# Substitutions in a minibinder against a Jiangellaceae DUF600 family protein

Target sequence: MSIPDPSKLNAVGQAMVAAAPDGWRFLKLEVMAAGEMTDTGLEIETQDGSIDTDAVLELDGLDAVEELRADMYEPGKGTWYLATITIDENGEIKADFDYENAPFGGIHDQTPSSGNADPELLLEDHKKFPRDPELLPEWHPARQATQP

Starting binder, 85 residues: MDKLIKLIERYFGINLDDEKYYFDDEDDDYSFYFVEEKPNGYLFHVYSKKEDRAYFIYKIGNRVSVFMGNTALVEKIKEFLLSLL

This is the structural model for those sequences.
Amino acid sequence: MSIPDPSKLNAVGQAMVAAAPDGWRFLKLEVMAAGEMTDTGLEIETQDGSIDTDAVLELDGLDAVEELRADMYEPGKGTWYLATITIDENGEIKADFDYENAPFGGIHDQTPSSGNADPELLLEDHKKFPRDPELLPEWHPARQATQP
Amino acid sequence: MDKLIKLIERYFGINLDDEKYYFDDEDDDYSFYFVEEKPNGYLFHVYSKKEDRAYFIYKIGNRVSVFMGNTALVEKIKEFLLSLL
């Protein structure tokens, strides 16, 4: 697991706060990424406990997420596919990065309905952010490309 | 629809009318496409001329999401997101 550069993580956090209305209490950003594809969803809890899931990061925030993911790449280890980034009302940021679960289709890569992202997307990601073969998840199409 | 249009107007800093979000407007920085709306989800596609980049604004389940990606893969990304609706 790579440790995020604090400045890059903070840039994502600033974008999350900028997208939130006054009176927010808890922010959660969920990210899925592979290749040149980055998907984000923002959840805002306000002081009265209501949840707003119609908010989105602005364009600069999407760029910040992409830069964070690229910065966390380590040769042989790759980078993450999913992230959960939270900010509490004190401004404390926490992040969880997932290197094992499939983006864009899979809650579980063990069922057909969990979906798989387009194999070309995942293969392009592997070219850009390669992993050692033993670190590739079992669902990853690059494992089949190396089997024979 | 009205909520999605307002989200797009806010997100891109523009003022859409009905005709613009269904066609390419060469005088604007963006081309707007409506793709799909269902009772519990939607998918809208925007091309940024300045960035040469594709954006999809979509709702699946309870969450609105923004995808940002390479224009060369637009049709594959659209098919993938539609499969999630």

The target site combines an exposed strand around Thr38 to Thr40, a nonpolar patch formed by Val56, Leu59 and Leu62, and acidic residues including Asp54, Asp63 and Glu66. The binder's fourth strand pairs with the target backbone through binder Val64, Val66 and Met68, with its third strand and both helices contributing side chains.

All structures and binding outcomes here are computed, not measured. Each design is built on and compared with the working design, the best so far.

## Glu37 to Ala, Met68 to Val, Lys76 to Glu

This binder is predicted to engage the target about as tightly as the starting design, which stays in place. Binder Val68 keeps its backbone pairing with target Thr38 but no longer reaches Leu62 or Glu66. Binder Glu76 gives up a salt bridge to target Glu120, while position 37 lies outside the interface. Together, these losses appear tolerable.

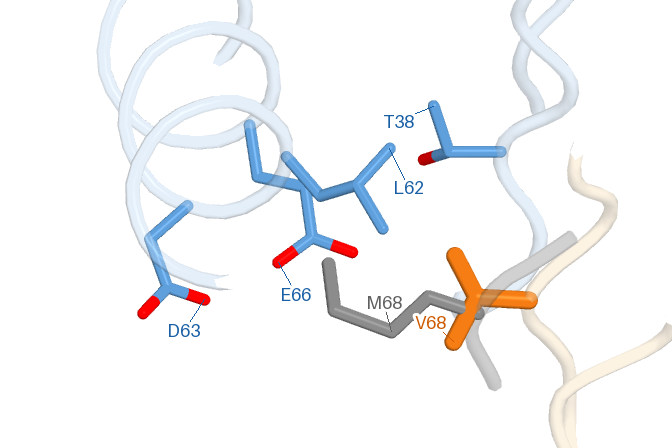
Met68 to Val near target Thr38, Leu62 and Glu66, with the old side chain gray, the new one orange and target residues blue. In every panel, a dashed line is a polar contact in that particular model; some don't hold up in repeat predictions, and the text doesn't count them.

## Tyr55 to Phe, Leu84 to Lys

This pair is predicted to weaken binding greatly, leaving no reliable placement on the target. Binder Tyr55 lies against target Leu59 and Leu62, contacts that phenylalanine could plausibly keep. Binder Leu84 makes no lasting target contact, though a charge there might disturb the second helix. The cause is unresolved.

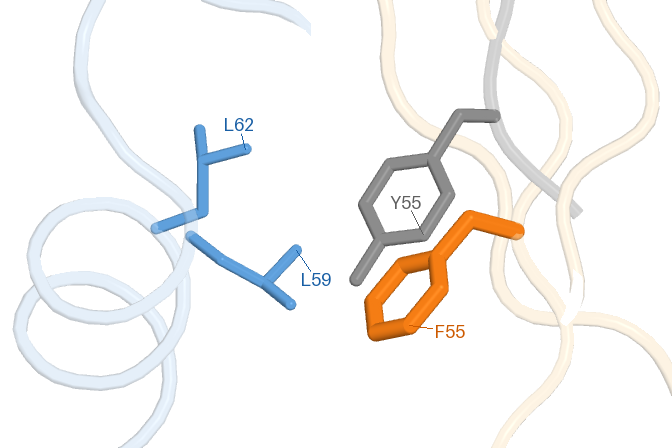
Tyr55 to Phe beside target Leu59 and Leu62.

## Val64 to Glu, Ser65 to Lys, Met68 to Ile

Per the model, these substitutions probably impair recognition, and the pose becomes uncertain. All fall in the binder's pairing strand. Binder Val64 rests against target Asp54 and Val56, an acidic and a nonpolar neighbor that would both suit glutamate poorly, but its effect is not isolated.

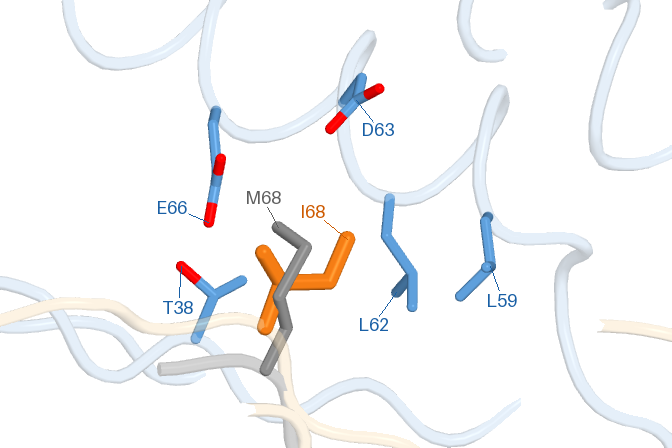
Met68 to Ile near target Thr38, Leu62 and Glu66.

## Tyr58 to Phe, Arg63 to Trp

The computed verdict on this pair is neutral, and it is not kept. Binder Phe58 lacks the hydroxyl that bonded to target Asp39. Binder Trp63 exchanges salt bridges with target Glu30 and Asp39 for broad contact spanning Glu30, Gly41 to Glu43, Thr53 and His108. That surface, with new hydrogen bonds from binder Ser65, may offset the losses.

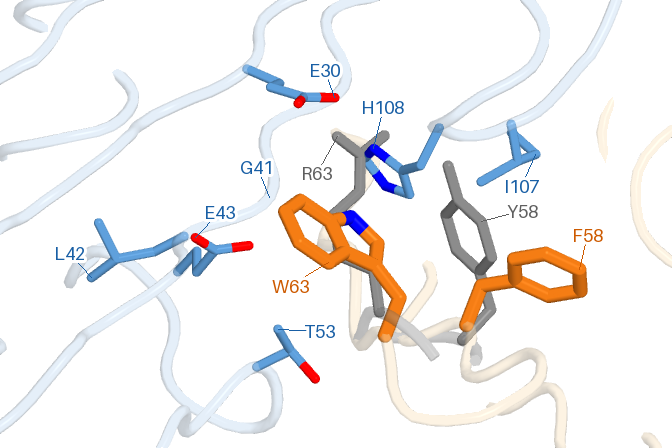
Arg63 to Trp and Tyr58 to Phe near target Glu30, Glu43, Ile107 and His108.

## Tyr58 to Lys, Ser65 to Gln, Phe80 to Val

This binder is expected to engage less tightly than the working design, and it finds no dependable pose. The substitutions remove binder Tyr58's hydrogen bond to target Asp39 and the ring that binder Phe80 lays against target Phe104 and Gly105. Losing both aromatics may matter, although their shares cannot be separated from that of Gln65.

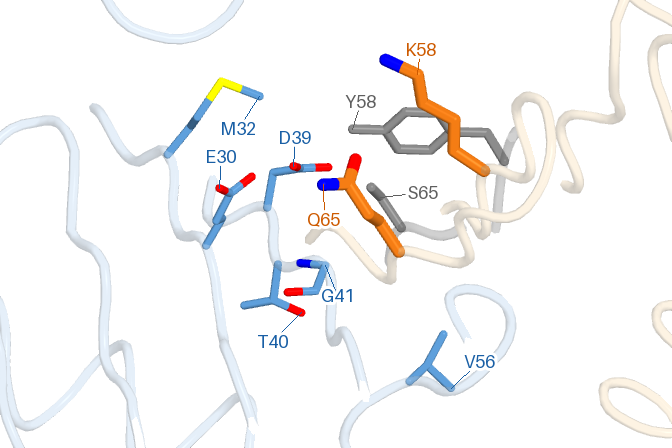
Ser65 to Gln and Tyr58 to Lys, overlaid on the earlier pose near target Asp39, Thr40 and Gly41.

## Leu7 to Met, Tyr11 to Met, Glu51 to Lys

These substitutions are predicted to strengthen binding, and all enter the working design. In a binder loop, Lys51 turns a like-charge encounter with target Asp63 into a salt bridge. In the binder's first helix, Met7 settles against target Val56, which leucine only grazed. Binder Met11 also meets Val56 but gives up tyrosine's wider contacts. Charge matching and flexible nonpolar packing could both contribute.

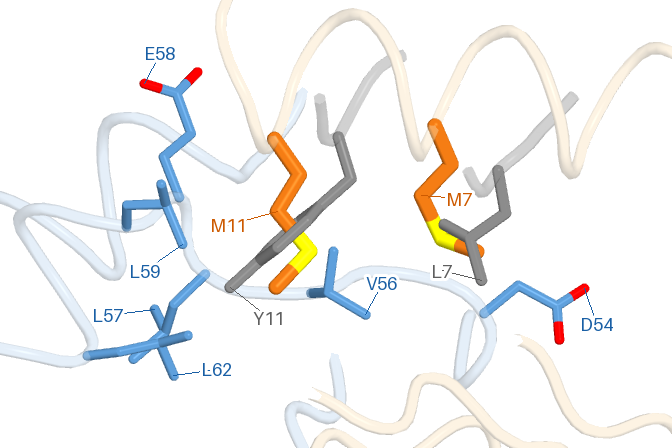
Tyr11 to Met and Leu7 to Met beside target Val56, Leu57 and Leu59.

## Val66 to Ala, Asn70 to Asp

The model suggests that this pair impairs recognition. Binder Ala66 loses valine's contacts with target Val56 and Leu62, and its backbone partner changes from Thr40 to Thr38. Binder Asp70 no longer touches target Glu36, perhaps because both are negative.

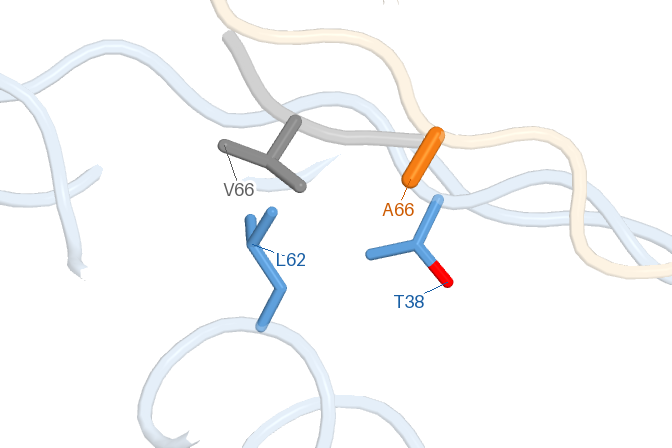
Val66 to Ala near target Thr38 and Leu62, with the old binder overlaid on the new pose.

## Lys59 to His, Val66 to Asn, Met68 to Asn

The predicted verdict here is unfavorable. The binder shifts, so that its residues 66 and 68 pair with target Thr38 and Glu36 instead of Thr40 and Thr38. Binder His59 also loses the salt bridge to target Asp54. Polar asparagines probably make poor partners for target Leu62, which both original side chains covered.

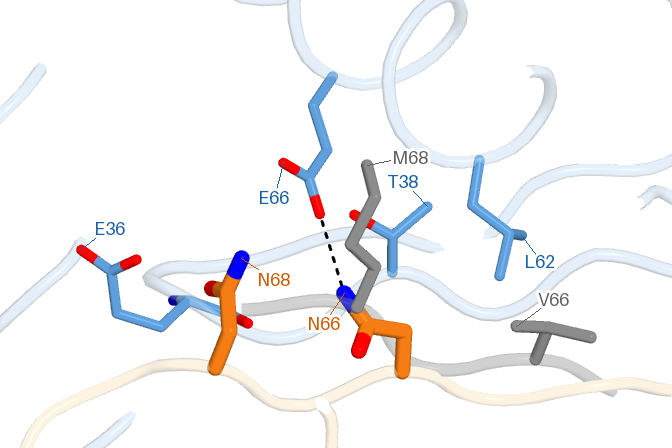
Val66 to Asn and Met68 to Asn near target Glu36, Thr38 and Leu62, with the old binder overlaid on the new pose.

## Met11 to Phe, Tyr21 to Leu

With this pair, modelled engagement is less tight than in the working design. Binder Phe11 spreads across target Val56 to Leu59 and Leu62, but binder Arg53 loses its salt bridge to target Asp63. Binder position 21 stays off the interface and could act through the fold. Wider contact does not guarantee a better prediction.

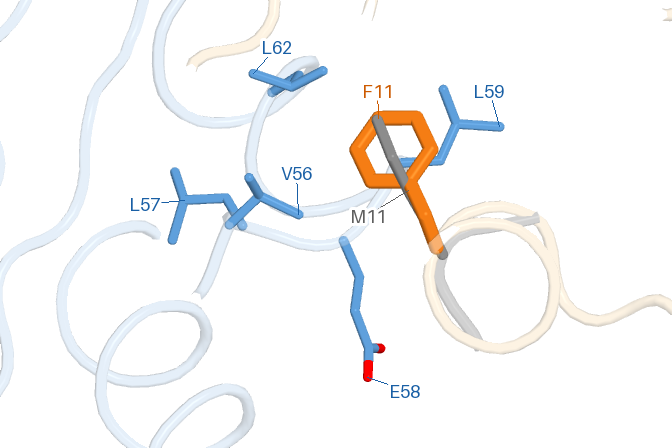
Met11 to Phe against target Val56 to Leu59 and Leu62.

## Leu4 to Lys

This substitution is predicted to strengthen binding and is carried forward. Neither side chain at this first-helix position holds a target contact, though binder Met11 moves from target Val56 to Leu59. A small helix adjustment or added positive charge near an acidic target might help, but the contacts do not establish why.

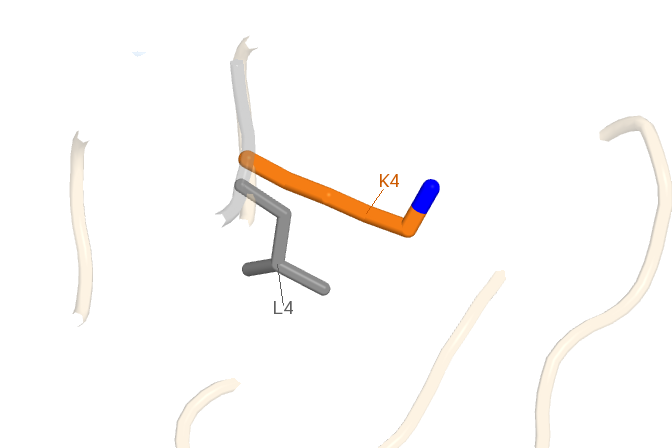
Leu4 to Lys, with no target residue near enough to draw.

## Phe67 to Arg

Per the model, this substitution severely impairs recognition. Binder Phe67 nestles among target Met37, Asp39 and Phe104, whereas arginine only brushes Glu36 and Met37. The pose shifts, and binder Tyr58 loses its hydrogen bond to target Asp39. The ring appears to be an anchor that positive charge cannot replace, even on an acidic target.

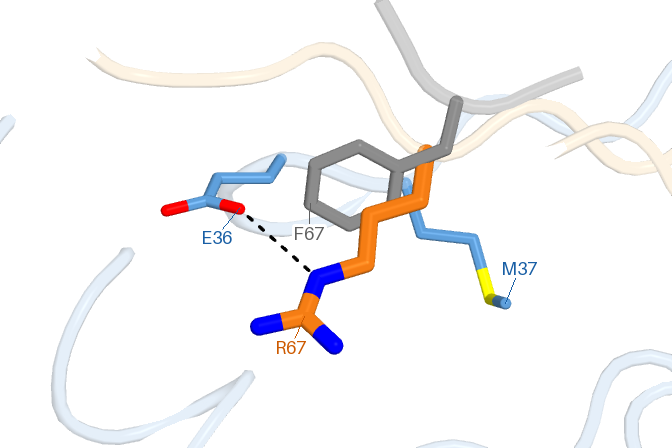
Phe67 to Arg near target Glu36 and Met37, with the old binder overlaid on the new pose.

## Leu43 to Ile, Lys59 to Glu

The computed verdict is favorable, and both substitutions join the working design. Binder position 43 makes no lasting target contact, and binder Glu59 replaces a salt bridge to target Asp54 with a like-charge pairing. The contacts do not explain the gain. Isoleucine's preference for strands might help the fold, but neither substitution is tested alone.

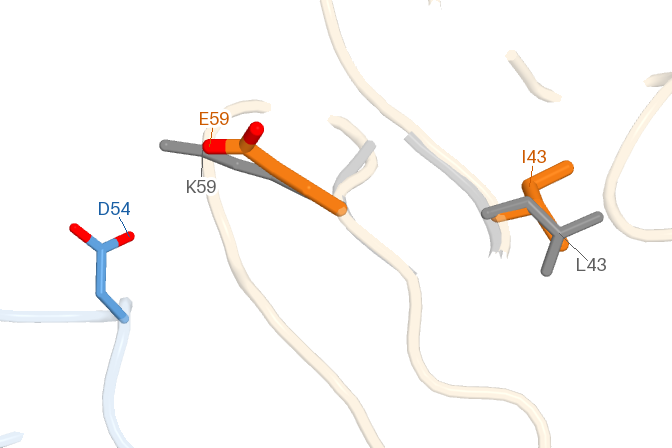
Lys59 to Glu and Leu43 to Ile, with target Asp54.

## Val66 to Ala

The binder bearing this substitution alone is predicted to engage less tightly than the working design. Binder Ala66 still pairs with target Thr40 and touches Val56 and Leu62, but the pose shifts and binder Met7, Leu73 and Phe80 each lose contact with a nonpolar partner. Valine's bulk probably helps seat the whole binder.

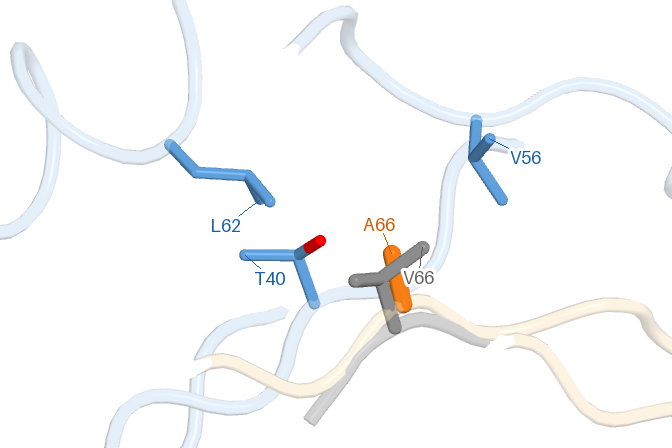
Val66 to Ala beside target Thr40, Val56 and Leu62.

## Val64 to Glu, Asn70 to Asp

This pair is predicted to weaken binding sharply. Binder Glu64 keeps its backbone pairing with target Thr53, but loses Val56 and brings negative charge beside Asp54. Binder Asp70 only skims target Glu36, and binder Arg53's salt bridge to target Asp63 disappears. Repulsion and lost nonpolar contact are plausible causes.

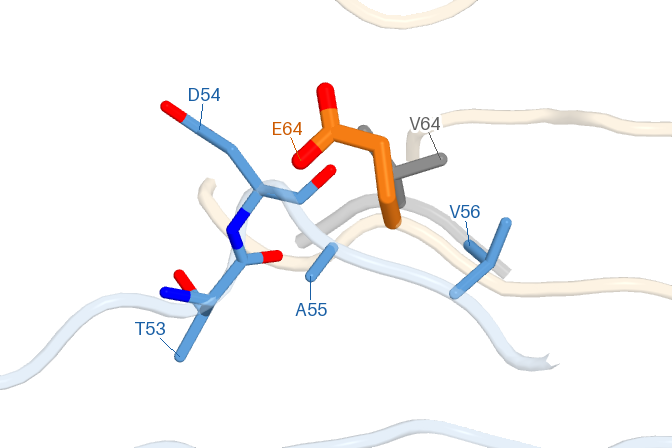
Val64 to Glu near target Thr53, Asp54 and Val56.

## Ser65 to Lys

According to the model, this substitution probably leaves recognition intact, and it is not adopted. Binder Ser65 only grazes the target strand, whereas lysine lies against target Thr40. Binder Leu73 and Phe80 lose contact with target Leu121 and Ile107, respectively. The position appears to accept a long side chain without net benefit.

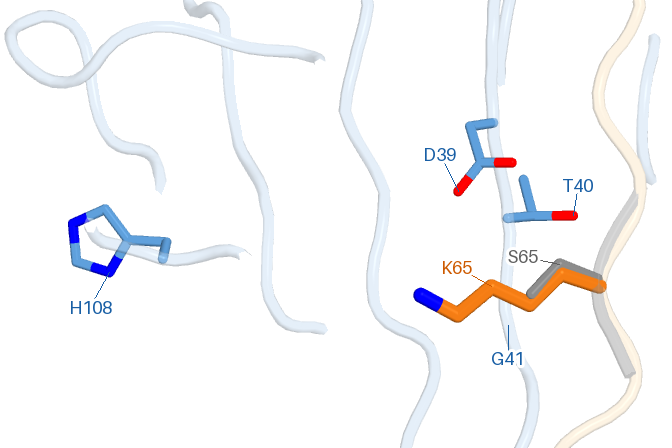
Ser65 to Lys beside target Asp39, Thr40 and Gly41.

## Val64 to Glu, Met68 to Ile, Gly69 to Val

The predicted verdict is strongly unfavorable. Binder Glu64 again crowds target Asp54 and loses Val56, this time also losing its backbone pairing with Thr53. Binder Ile68 keeps methionine's contacts, and Val69 only brushes target Met37. Glu64 is the likeliest cause, since every design containing it fares poorly, though always alongside other substitutions.

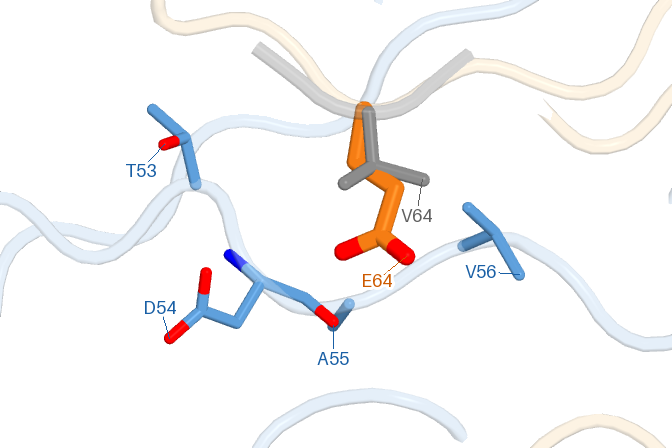
Val64 to Glu beside target Thr53, Asp54 and Val56.

## Ser65 to Lys, Met68 to Ile

This binder is expected to engage less tightly than the working design. Binder Lys65 gains a salt bridge to target Asp39, while binder Ile68 keeps target Thr38 and Leu62 but loses Glu66. Because Lys65 alone is neutral, the decline points to Ile68 or the combination. Lost reach cannot be the whole explanation, since the earlier Val68 design also loses Glu66 and holds level.

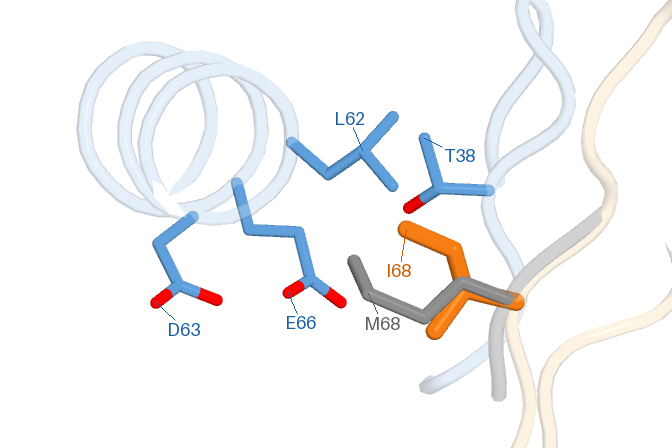
Met68 to Ile beside target Thr38, Leu62 and Glu66.

## Met68 to Ile, Lys76 to Glu

This pair is predicted to weaken binding. Binder Ile68 again loses target Glu66, and binder Glu76 sits against the like-charged target Asp118. Since Glu76 also appears in an earlier neutral design, isoleucine is the stronger suspect, though this remains an inference.

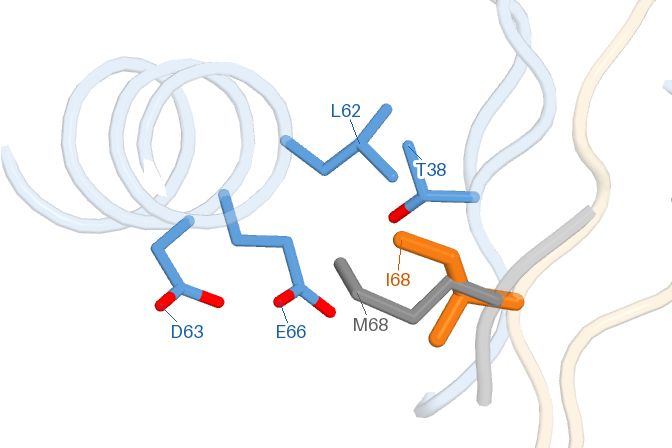
Met68 to Ile near target Leu62, Asp63 and Glu66.

## The final design and what the target asks for

The best design carries Leu4 to Lys, Leu7 to Met, Tyr11 to Met, Leu43 to Ile, Glu51 to Lys and Lys59 to Glu. Its interface is confidently modelled, and it is predicted to bind far better than the start.

Final sequence: MDKKIKMIERMFGINLDDEKYYFDDEDDDYSFYFVEEKPNGYIFHVYSKKKDRAYFIYEIGNRVSVFMGNTALVEKIKEFLLSLL

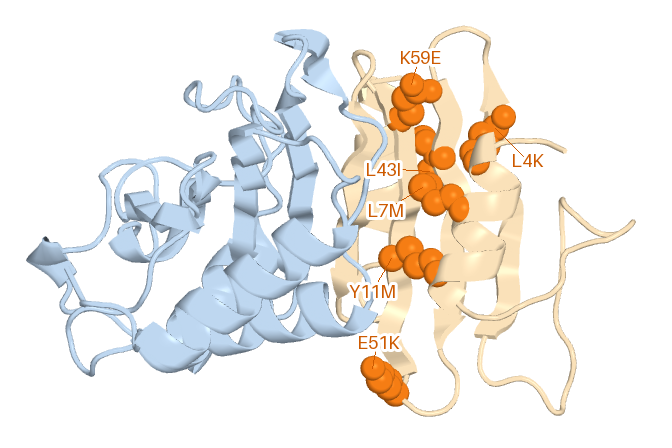
The final complex, with the target pale blue, the binder pale orange and the substituted side chains as orange spheres.

The predictions favor a binder strand that pairs with target Thr53, Thr40 and Thr38 and presents nonpolar side chains. Binder Val66 covers target Val56 and Leu62, and binder Phe67 sits against target Met37 and Phe104. These have the clearest support, from single substitutions. Valine at binder position 64 and methionine at 68 also appear worth keeping.

Around this core, the favored design places binder Met7, Met11 and Tyr55 over the target's nonpolar patch, and binder Lys51 and Arg53 opposite target Asp63. Binder positions 63 and 65 seem more permissive, while the gains involving Lys4 and the Ile43 and Glu59 pair remain unexplained.

The predictions argue against shrinking binder Val66 or putting arginine at 67 and, less directly, against acids at 64 or 70, isoleucine at 68, and asparagines at 66 and 68. They favor positive charge at the rim of this acidic site, provided the nonpolar center stays intact.